Residue replacements in a minibinder modelled against UPF0179 protein Metev_0561

Target, UPF0179 protein Metev_0561 from Methanohalobium: MVNNESTKVTLVGCRLAKEGQEFIYWGESPDCSGCKIKGTCNNLEAGRKYRVEKIRNGTVHGCYLHDQGVMVVEVSRTPVVATIESKKAVPGAKINFEPIKCSEINCEFYGYCYPKGLKSGDKCTIVNVMDDVDECLRGKSLKKVELSL

Starting binder: DKKLEIYFLFLERLKKEYGFTDEDIKEMKKIVIYYYKKGKVKDFQDALIVLARSKKVYRAMEKLGMPIQ

The predicted pose of the binder on its target:
């Protein structure tokens, strides 16, 4: 579903310039300090997940940071898949996100317990409840959910 | 420091996931240590943010297919 009222025009590295591509915006690089278009490239919230909704045109602009240059795209904020305690996994509920503290580095659910795009204390809405985490190595009762800021 | 050890484990996970070289990881550890001691790294997302400020590391992330901007 596309929500045009939530889209922003930005520039992304050409490696990301395709419809449906999700990415994390990490903030303005120091290498952008001399760039006259940096304000359009750096108009997103750092540490948040976005999806490319539309490529505006195929013009490639030079970039001090991106070795293949950048293209103008439209992006939107997109939900983040994360694990939370099963008892909190109620569709539509608002929660304060806290990552599941765990040192099981080889766990298949590691990226859901420590998702990119969220910070501890983020106020999130549960927009979808997904599968149970069947084999948590620490024995926790967890569910995968989609969280929207 | 036990908290730094957790961040080093996180970097080793990134190495396994994306294929960073040992030299990449060495550089990334230096960056994380520096910012951790300045109070700028309080979670894994902070670690990624400070790593992305290095052009060398950023380009490695980009070339290895991390979906970052």
């Amino acid at each position: 579903m596309v929500n045009n009222e939530s889209t922003k025009v930005t520039l992304v590295g050409c490696r990301l310039a395709k419809e449906g591509q999700e990415f994390i915006y990490w903030g303005e690089s120091p290498d952008c300090s001399g760039c006259k278009i940096k304000g359009t490239c750096n108009n997103l919230e750092a540490g948040r997940k976005y999806r490319v909704e539309k490529i505006r045109n195929g013009t490639v602009h030079g970039c001090y940071l991106h070795d293949q240059g950048v293209m103008v795209v439209e992006v939107s904020r997109t939900p983040v898949v994360a694990t939370i305690e099963s008892k909190k996994a109620v569709p539509g509920a608002k929660i304060n996100f806290e990552p599941i503290k765990c040192s099981e580095i080889n766990c298949e659910f590691y990226g859901y317990c420590y998702p990119k795009g969220l910070k501890s204390g983020d106020k999130c809405t549960i927009v979808n409840v997904m599968d149970d985490v069947d084999e948590c190595l620490r024995g926790k009762s967890l569910k995968k959910v989609e969280l929207s800021l | 420091d036990k908290k730094l050890e957790i961040y080093f484990l996180f970097l080793e996970r990134l190495k396994k996931e994306y294929g960073f070289t040992d030299e990449d990881i060495k550089e990334m550890k230096k960056i994380v240590i520096y910012y951790y001691k300045k109070g700028k790294v309080k979670d894994f997302q902070d670690a990624l943010i400070v790593l992305a400020r290095s052009k060398k590391v950023y380009r490695a992330m980009e070339k290895l297919g991390m979906p970052i901007q």

All structures and effects described here were predicted, and none rests on binding measurements.

The first variant carried R59Y in helix 4, where the arginine had hydrogen-bonded to the backbone of target L65 and lain against target D67. The predicted effect was strongly negative, and no reliable pose emerged. A long, positive side chain probably suited these backbone and acidic groups better than a rigid ring.

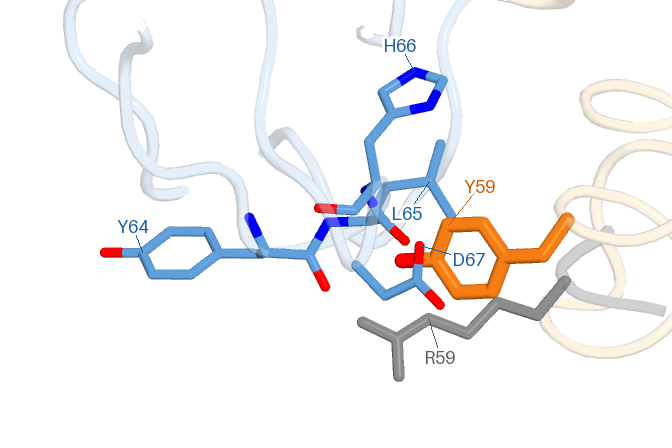
R59Y, overlaid on the earlier design's pose near target Y64, L65, H66 and D67, with the old side chain gray, the new one orange and target residues blue. Each close-up shows one of several predicted models, with close polar atoms joined by dashes; some don't hold up in repeat predictions, and the text doesn't count them.

K55L, also in helix 4, replaced a lysine that touched target D31 and hydrogen-bonded to the backbone of target Y64. This variant was inferior by the score. Leucine retained only the D31 contact, suggesting that losing the link to Y64 was costly.

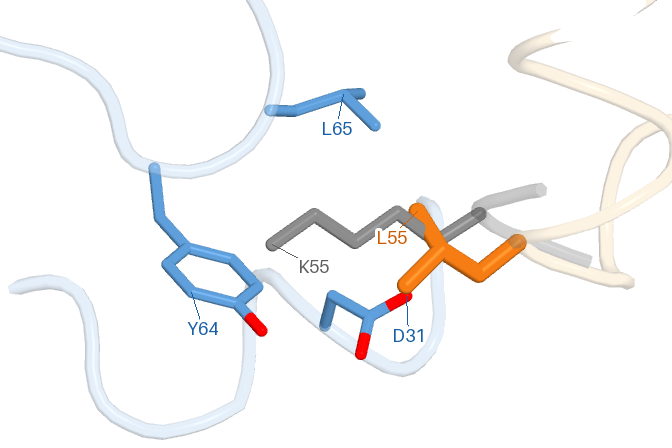
K55L with target D31, Y64 and L65.

In helix 1, E12D shortened an acidic residue that only grazed target I105. The score was essentially unchanged, and the starting design was retained. Aspartate made no lasting contact, consistent with a peripheral position.

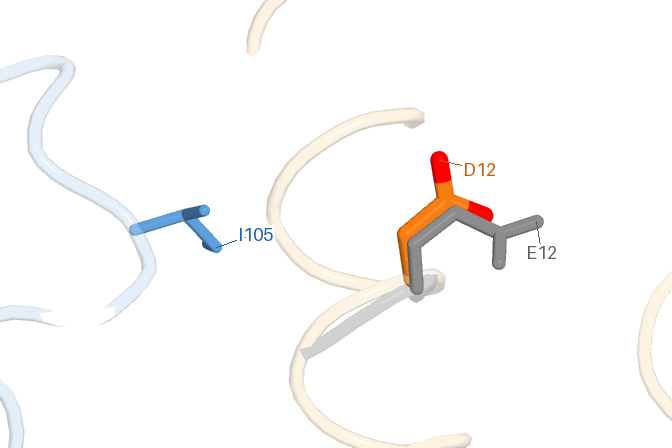
E12D beside target I105.

R59I was combined with Q69T. Besides the arginine, this removed the terminal glutamine, which hydrogen-bonded to target H66 and the backbone of L11, G13, I24 and W26, and rested against V12, F23 and Y25. The pair was far inferior by the score and could not be placed with confidence. Two short, branched side chains probably lacked the reach for these polar contacts, although their effects were not separated.

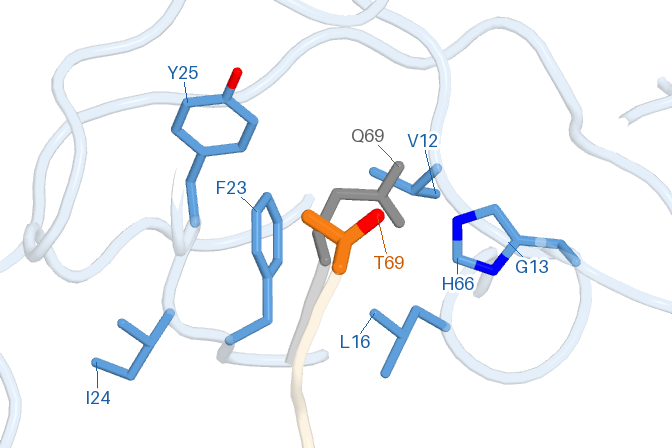
Q69T among target V12, G13, F23, I24, Y25 and H66.

R13Y altered a helix 1 arginine that hydrogen-bonded to the backbone of target I105 and C107 and lay against I105 and Y110. The predicted effect was neutral, and the replacement was not kept. Tyrosine lost the hydrogen bonds but preserved both packing contacts, while binder Y18 gained a hydrogen bond to target K116. These may have offset the loss.

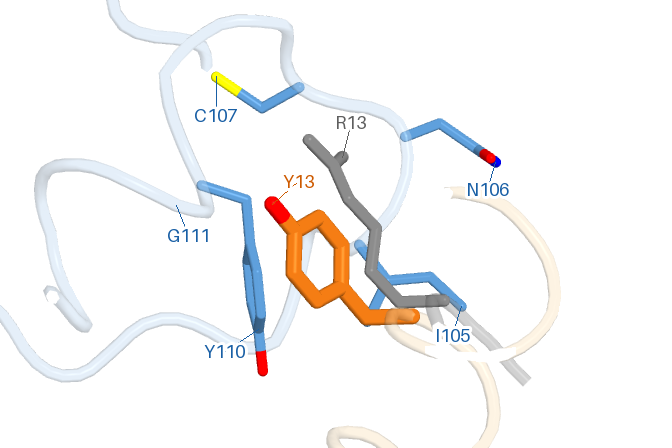
R13Y with target I105, N106, C107 and Y110.

L9M exchanged a helix 1 leucine that sat against target I105. It scored about level with the starting design, which remained the best design so far. Methionine made the same contact, so either nonpolar side chain appeared adequate.

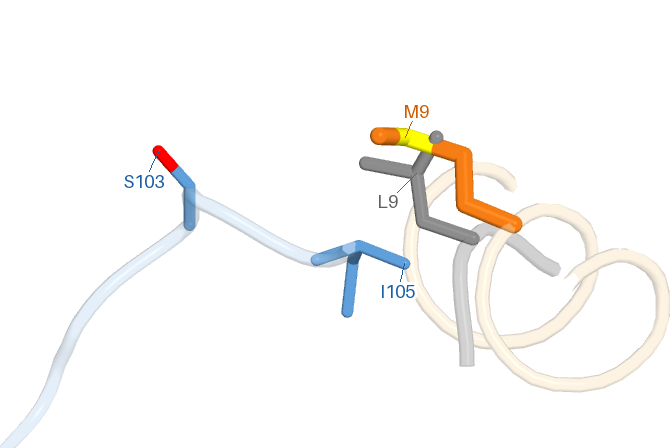
L9M near target S103 and I105.

The next variant paired Q45D in helix 3 with K63R in helix 4. The glutamine had touched target W26, G117 and K119 and hydrogen-bonded to the backbone of G47, G117 and L118; the lysine had only brushed target R15 and D67. Superior by the score, the pair became the best design so far. D45 kept just the W26 contact, whereas R63 lay against R15 and formed a salt bridge with D67. That bridge, or an acid placed near target K116 and K119, could have helped, but neither replacement was tested alone.

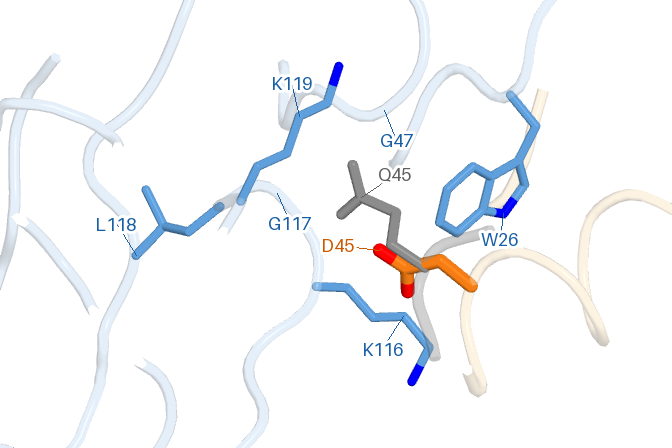
Q45D with target W26, G47, K116, G117, L118 and K119.

E62Q and R63Q together neutralized two helix 4 residues. E62 had hydrogen-bonded to and rested on target H66, close to the like charge of D67, and R63 had made the contacts just described. The predicted effect was negative. Q62 still bonded to H66, but Q63 offered D67 only a neutral hydrogen bond and no longer leaned on R15. Any relief of repulsion was apparently outweighed by the lost salt bridge and packing.

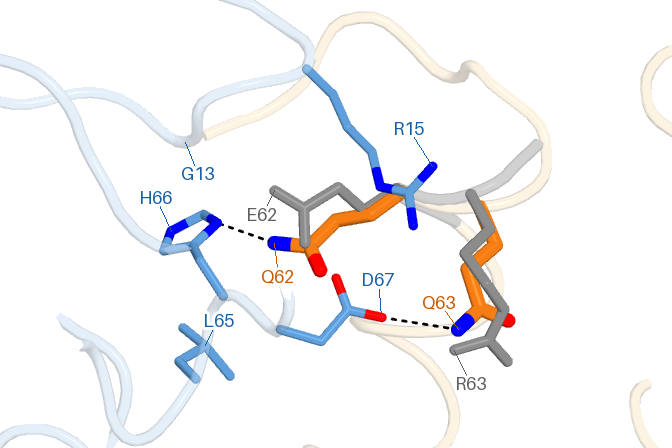
E62Q and R63Q near target R15, L65, H66 and D67.

K55F was introduced with L64N, replacing the lysine at target D31 and Y64 and a helix 4 leucine with no persistent target contact. The predicted effect was positive, and both were carried forward. F55 lay against target D31, Y64 and L65, while N64 stayed clear of the interface. The ring plausibly covered surface that leucine had not reached, making up for the lost hydrogen bond, though N64 may also have contributed.

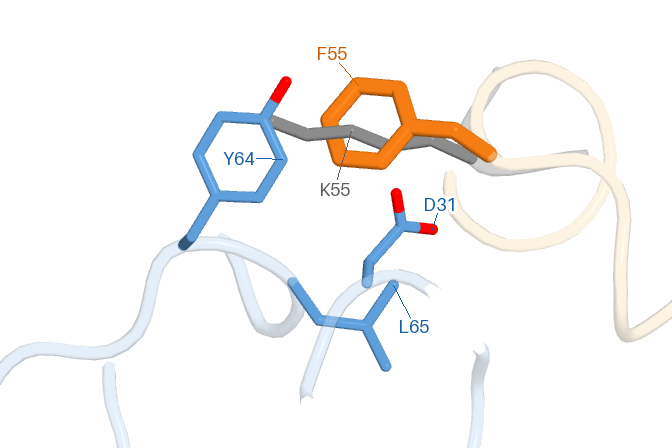
K55F with target D31, Y64 and L65.

R13F again removed the arginine that bonded to the target backbone at I105 and C107 and touched I105 and Y110. By the score, it was inferior to the best design so far. Phenylalanine contacted only I105. Unlike tyrosine in the earlier background, it gave up Y110 as well as the hydrogen bonds, which may explain the difference.

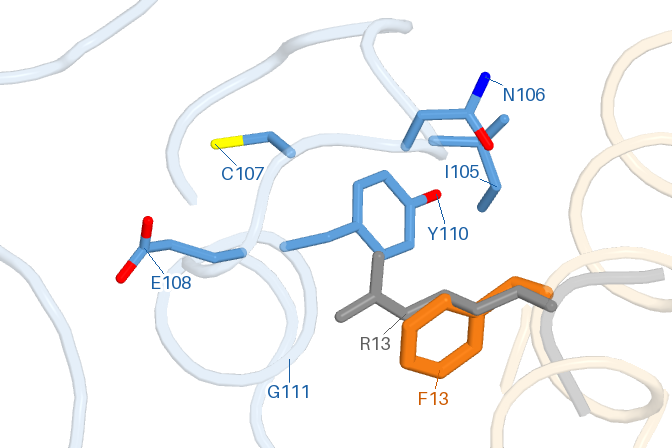
R13F with target I105, N106, C107, E108 and Y110.

D45I put a nonpolar side chain in place of the aspartate resting on target W26. The predicted effect was large and negative. Isoleucine nevertheless touched more of the target, adding K116 and K119, so the extent of contact did not explain the result. An acid probably complemented these lysines better than a hydrocarbon did.

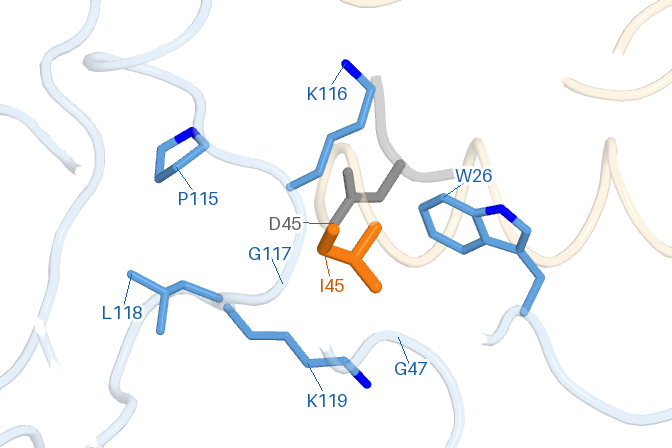
D45I with target W26, G47, K116, G117, L118 and K119.

R13E and R63E reversed two charges. R13 had engaged target I105, C107 and Y110, while R63 by now only skimmed target R15 and D67. This variant was markedly inferior by the score, with no dependable pose. Glutamate cannot donate arginine's hydrogen bonds, and the new acids may have been repelled by target E108 and D67; either replacement could have been responsible.

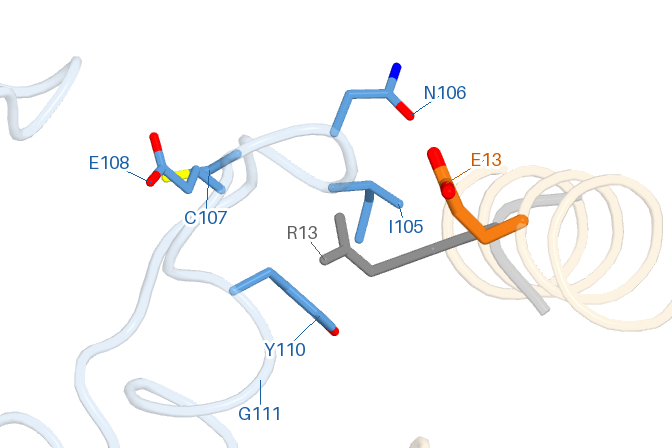
R13E, overlaid on the earlier design's pose near target I105, C107, E108 and Y110.

R53M was tested with Q69F. R53, in helix 3, had rested on target P30, and Q69 had made its backbone hydrogen bonds beside target V12, F23 and Y25. A strongly negative effect was predicted, and the binder's placement was uncertain. A bulky ring with no hydrogen-bonding groups was probably a poor substitute for the glutamine amide, although R53M may have shared the blame.

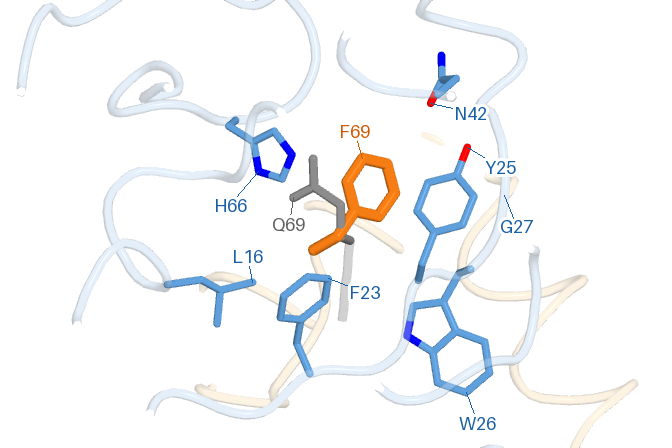
Q69F among target L16, F23, Y25, W26 and H66.

I49V and E62R changed a helix 3 isoleucine lying on target W26 and the glutamate that touched target R15 and hydrogen-bonded to H66. The combination proved far inferior by the score and yielded no trustworthy pose. Arginine would bring positive charge close to R15, and valine would cover less of the tryptophan; both were plausible causes.

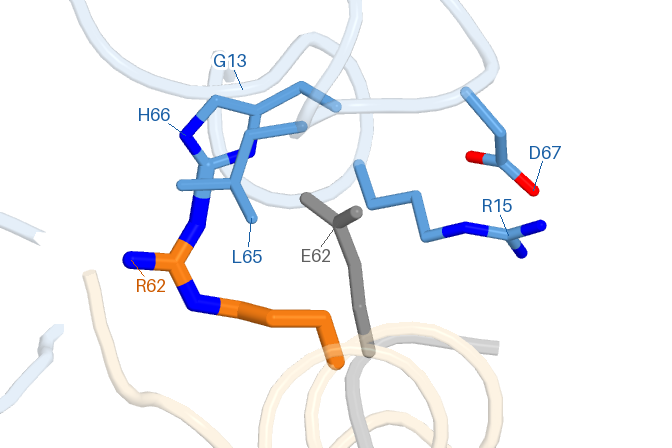
E62R with target G13, R15, L65, H66 and D67.

F10L replaced a helix 1 phenylalanine that, in the best design so far, made only marginal contact with target I105 and Y110. The variant was superior by the score and was adopted. Leucine settled against both residues, suggesting that a smaller, more flexible nonpolar side chain fitted this patch better.

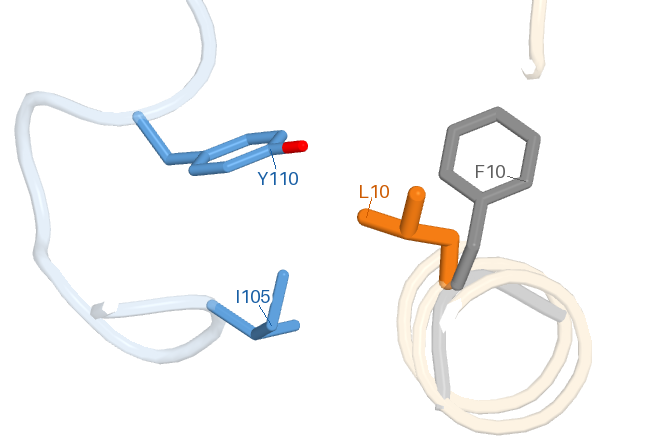
F10L with target I105 and Y110.

D45L was paired with I68V, in the terminal loop; both old residues had touched target W26. The predicted effect was heavily negative. V68 kept its contact, and L45 added target G47, L118 and K119. As with isoleucine, wider nonpolar contact may not have compensated for losing the acid, but a contribution from I68V could not be excluded.

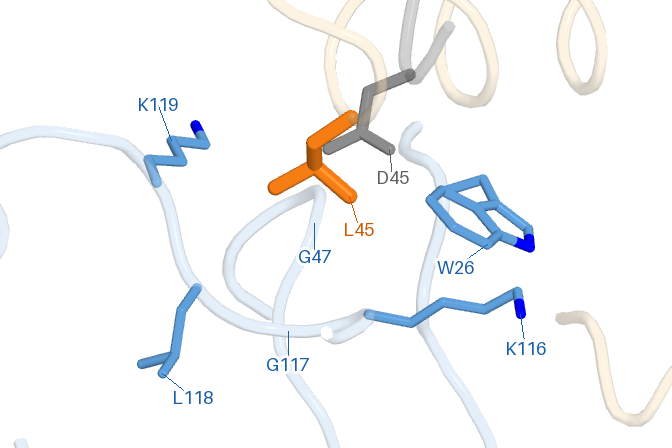
D45L with target W26, G47, K116, G117, L118 and K119.

D45V was combined with Y58E, removing the aspartate on target W26 and a helix 4 tyrosine that lay against target L65 and H66. The score rated this variant far inferior, and no convincing pose was found. The result matched the other nonpolar replacements at position 45, but exchanging an aromatic ring for a charge beside L65 could also have been damaging.

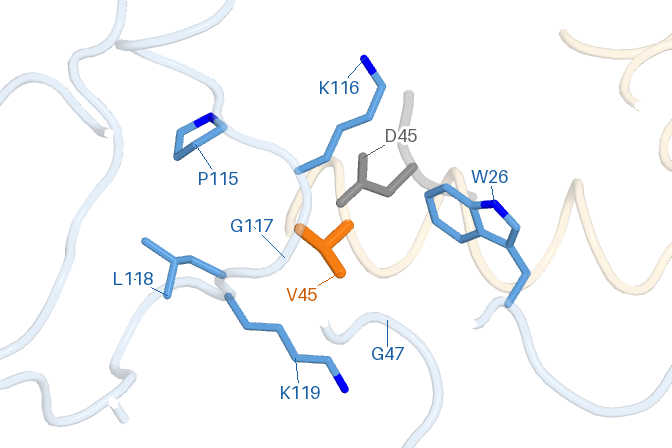
D45V with target W26, G47, K116, G117, L118 and K119.

The best design overall carried F10L, Q45D, K55F, K63R and L64N. It was far superior to the starting design by the score, and its interface was predicted with confidence.

Final binder: DKKLEIYFLLLERLKKEYGFTDEDIKEMKKIVIYYYKKGKVKDFDDALIVLARSFKVYRAMERNGMPIQ

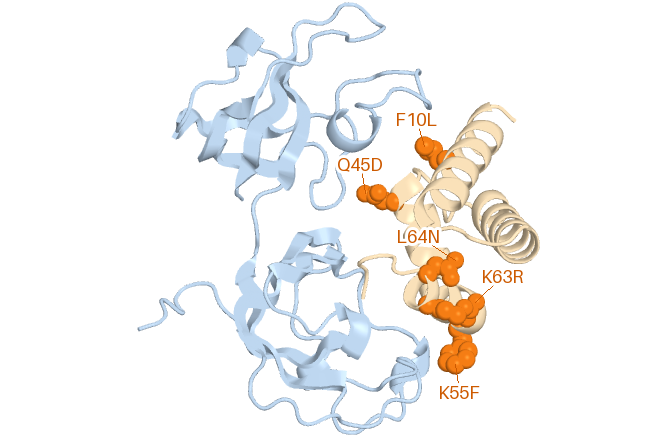
The final complex, with the target pale blue, the binder pale orange and side chains that differ from the start shown as orange spheres.

The predictions favored nonpolar contact at three sites. At target I105 and Y110, binder position 9 accepted leucine or methionine and position 10 preferred leucine to phenylalanine. Target W26 was covered by binder L48, I49 and I68. Target L65 was met by the aromatic rings of binder F55 and Y58, with leucine a poorer choice at 55.

Around these sites, the predictions favored long polar side chains that reached the target backbone: arginine at binder 13 (tyrosine was tolerated), arginine at 59 and glutamine at 69, where the binder's terminal loop also paired with target I24 and W26 through backbone hydrogen bonds. Charge appeared to matter too, with aspartate at binder 45 near target K116 and K119 and, on evidence from paired replacements only, glutamate at 62 by target R15 and H66 and arginine at 63 near target D67. They disfavored nonpolar residues at 45 even when these added contact, phenylalanine at 13, and the variants that removed R59 or Q69 or reversed charges at 13, 62 or 63.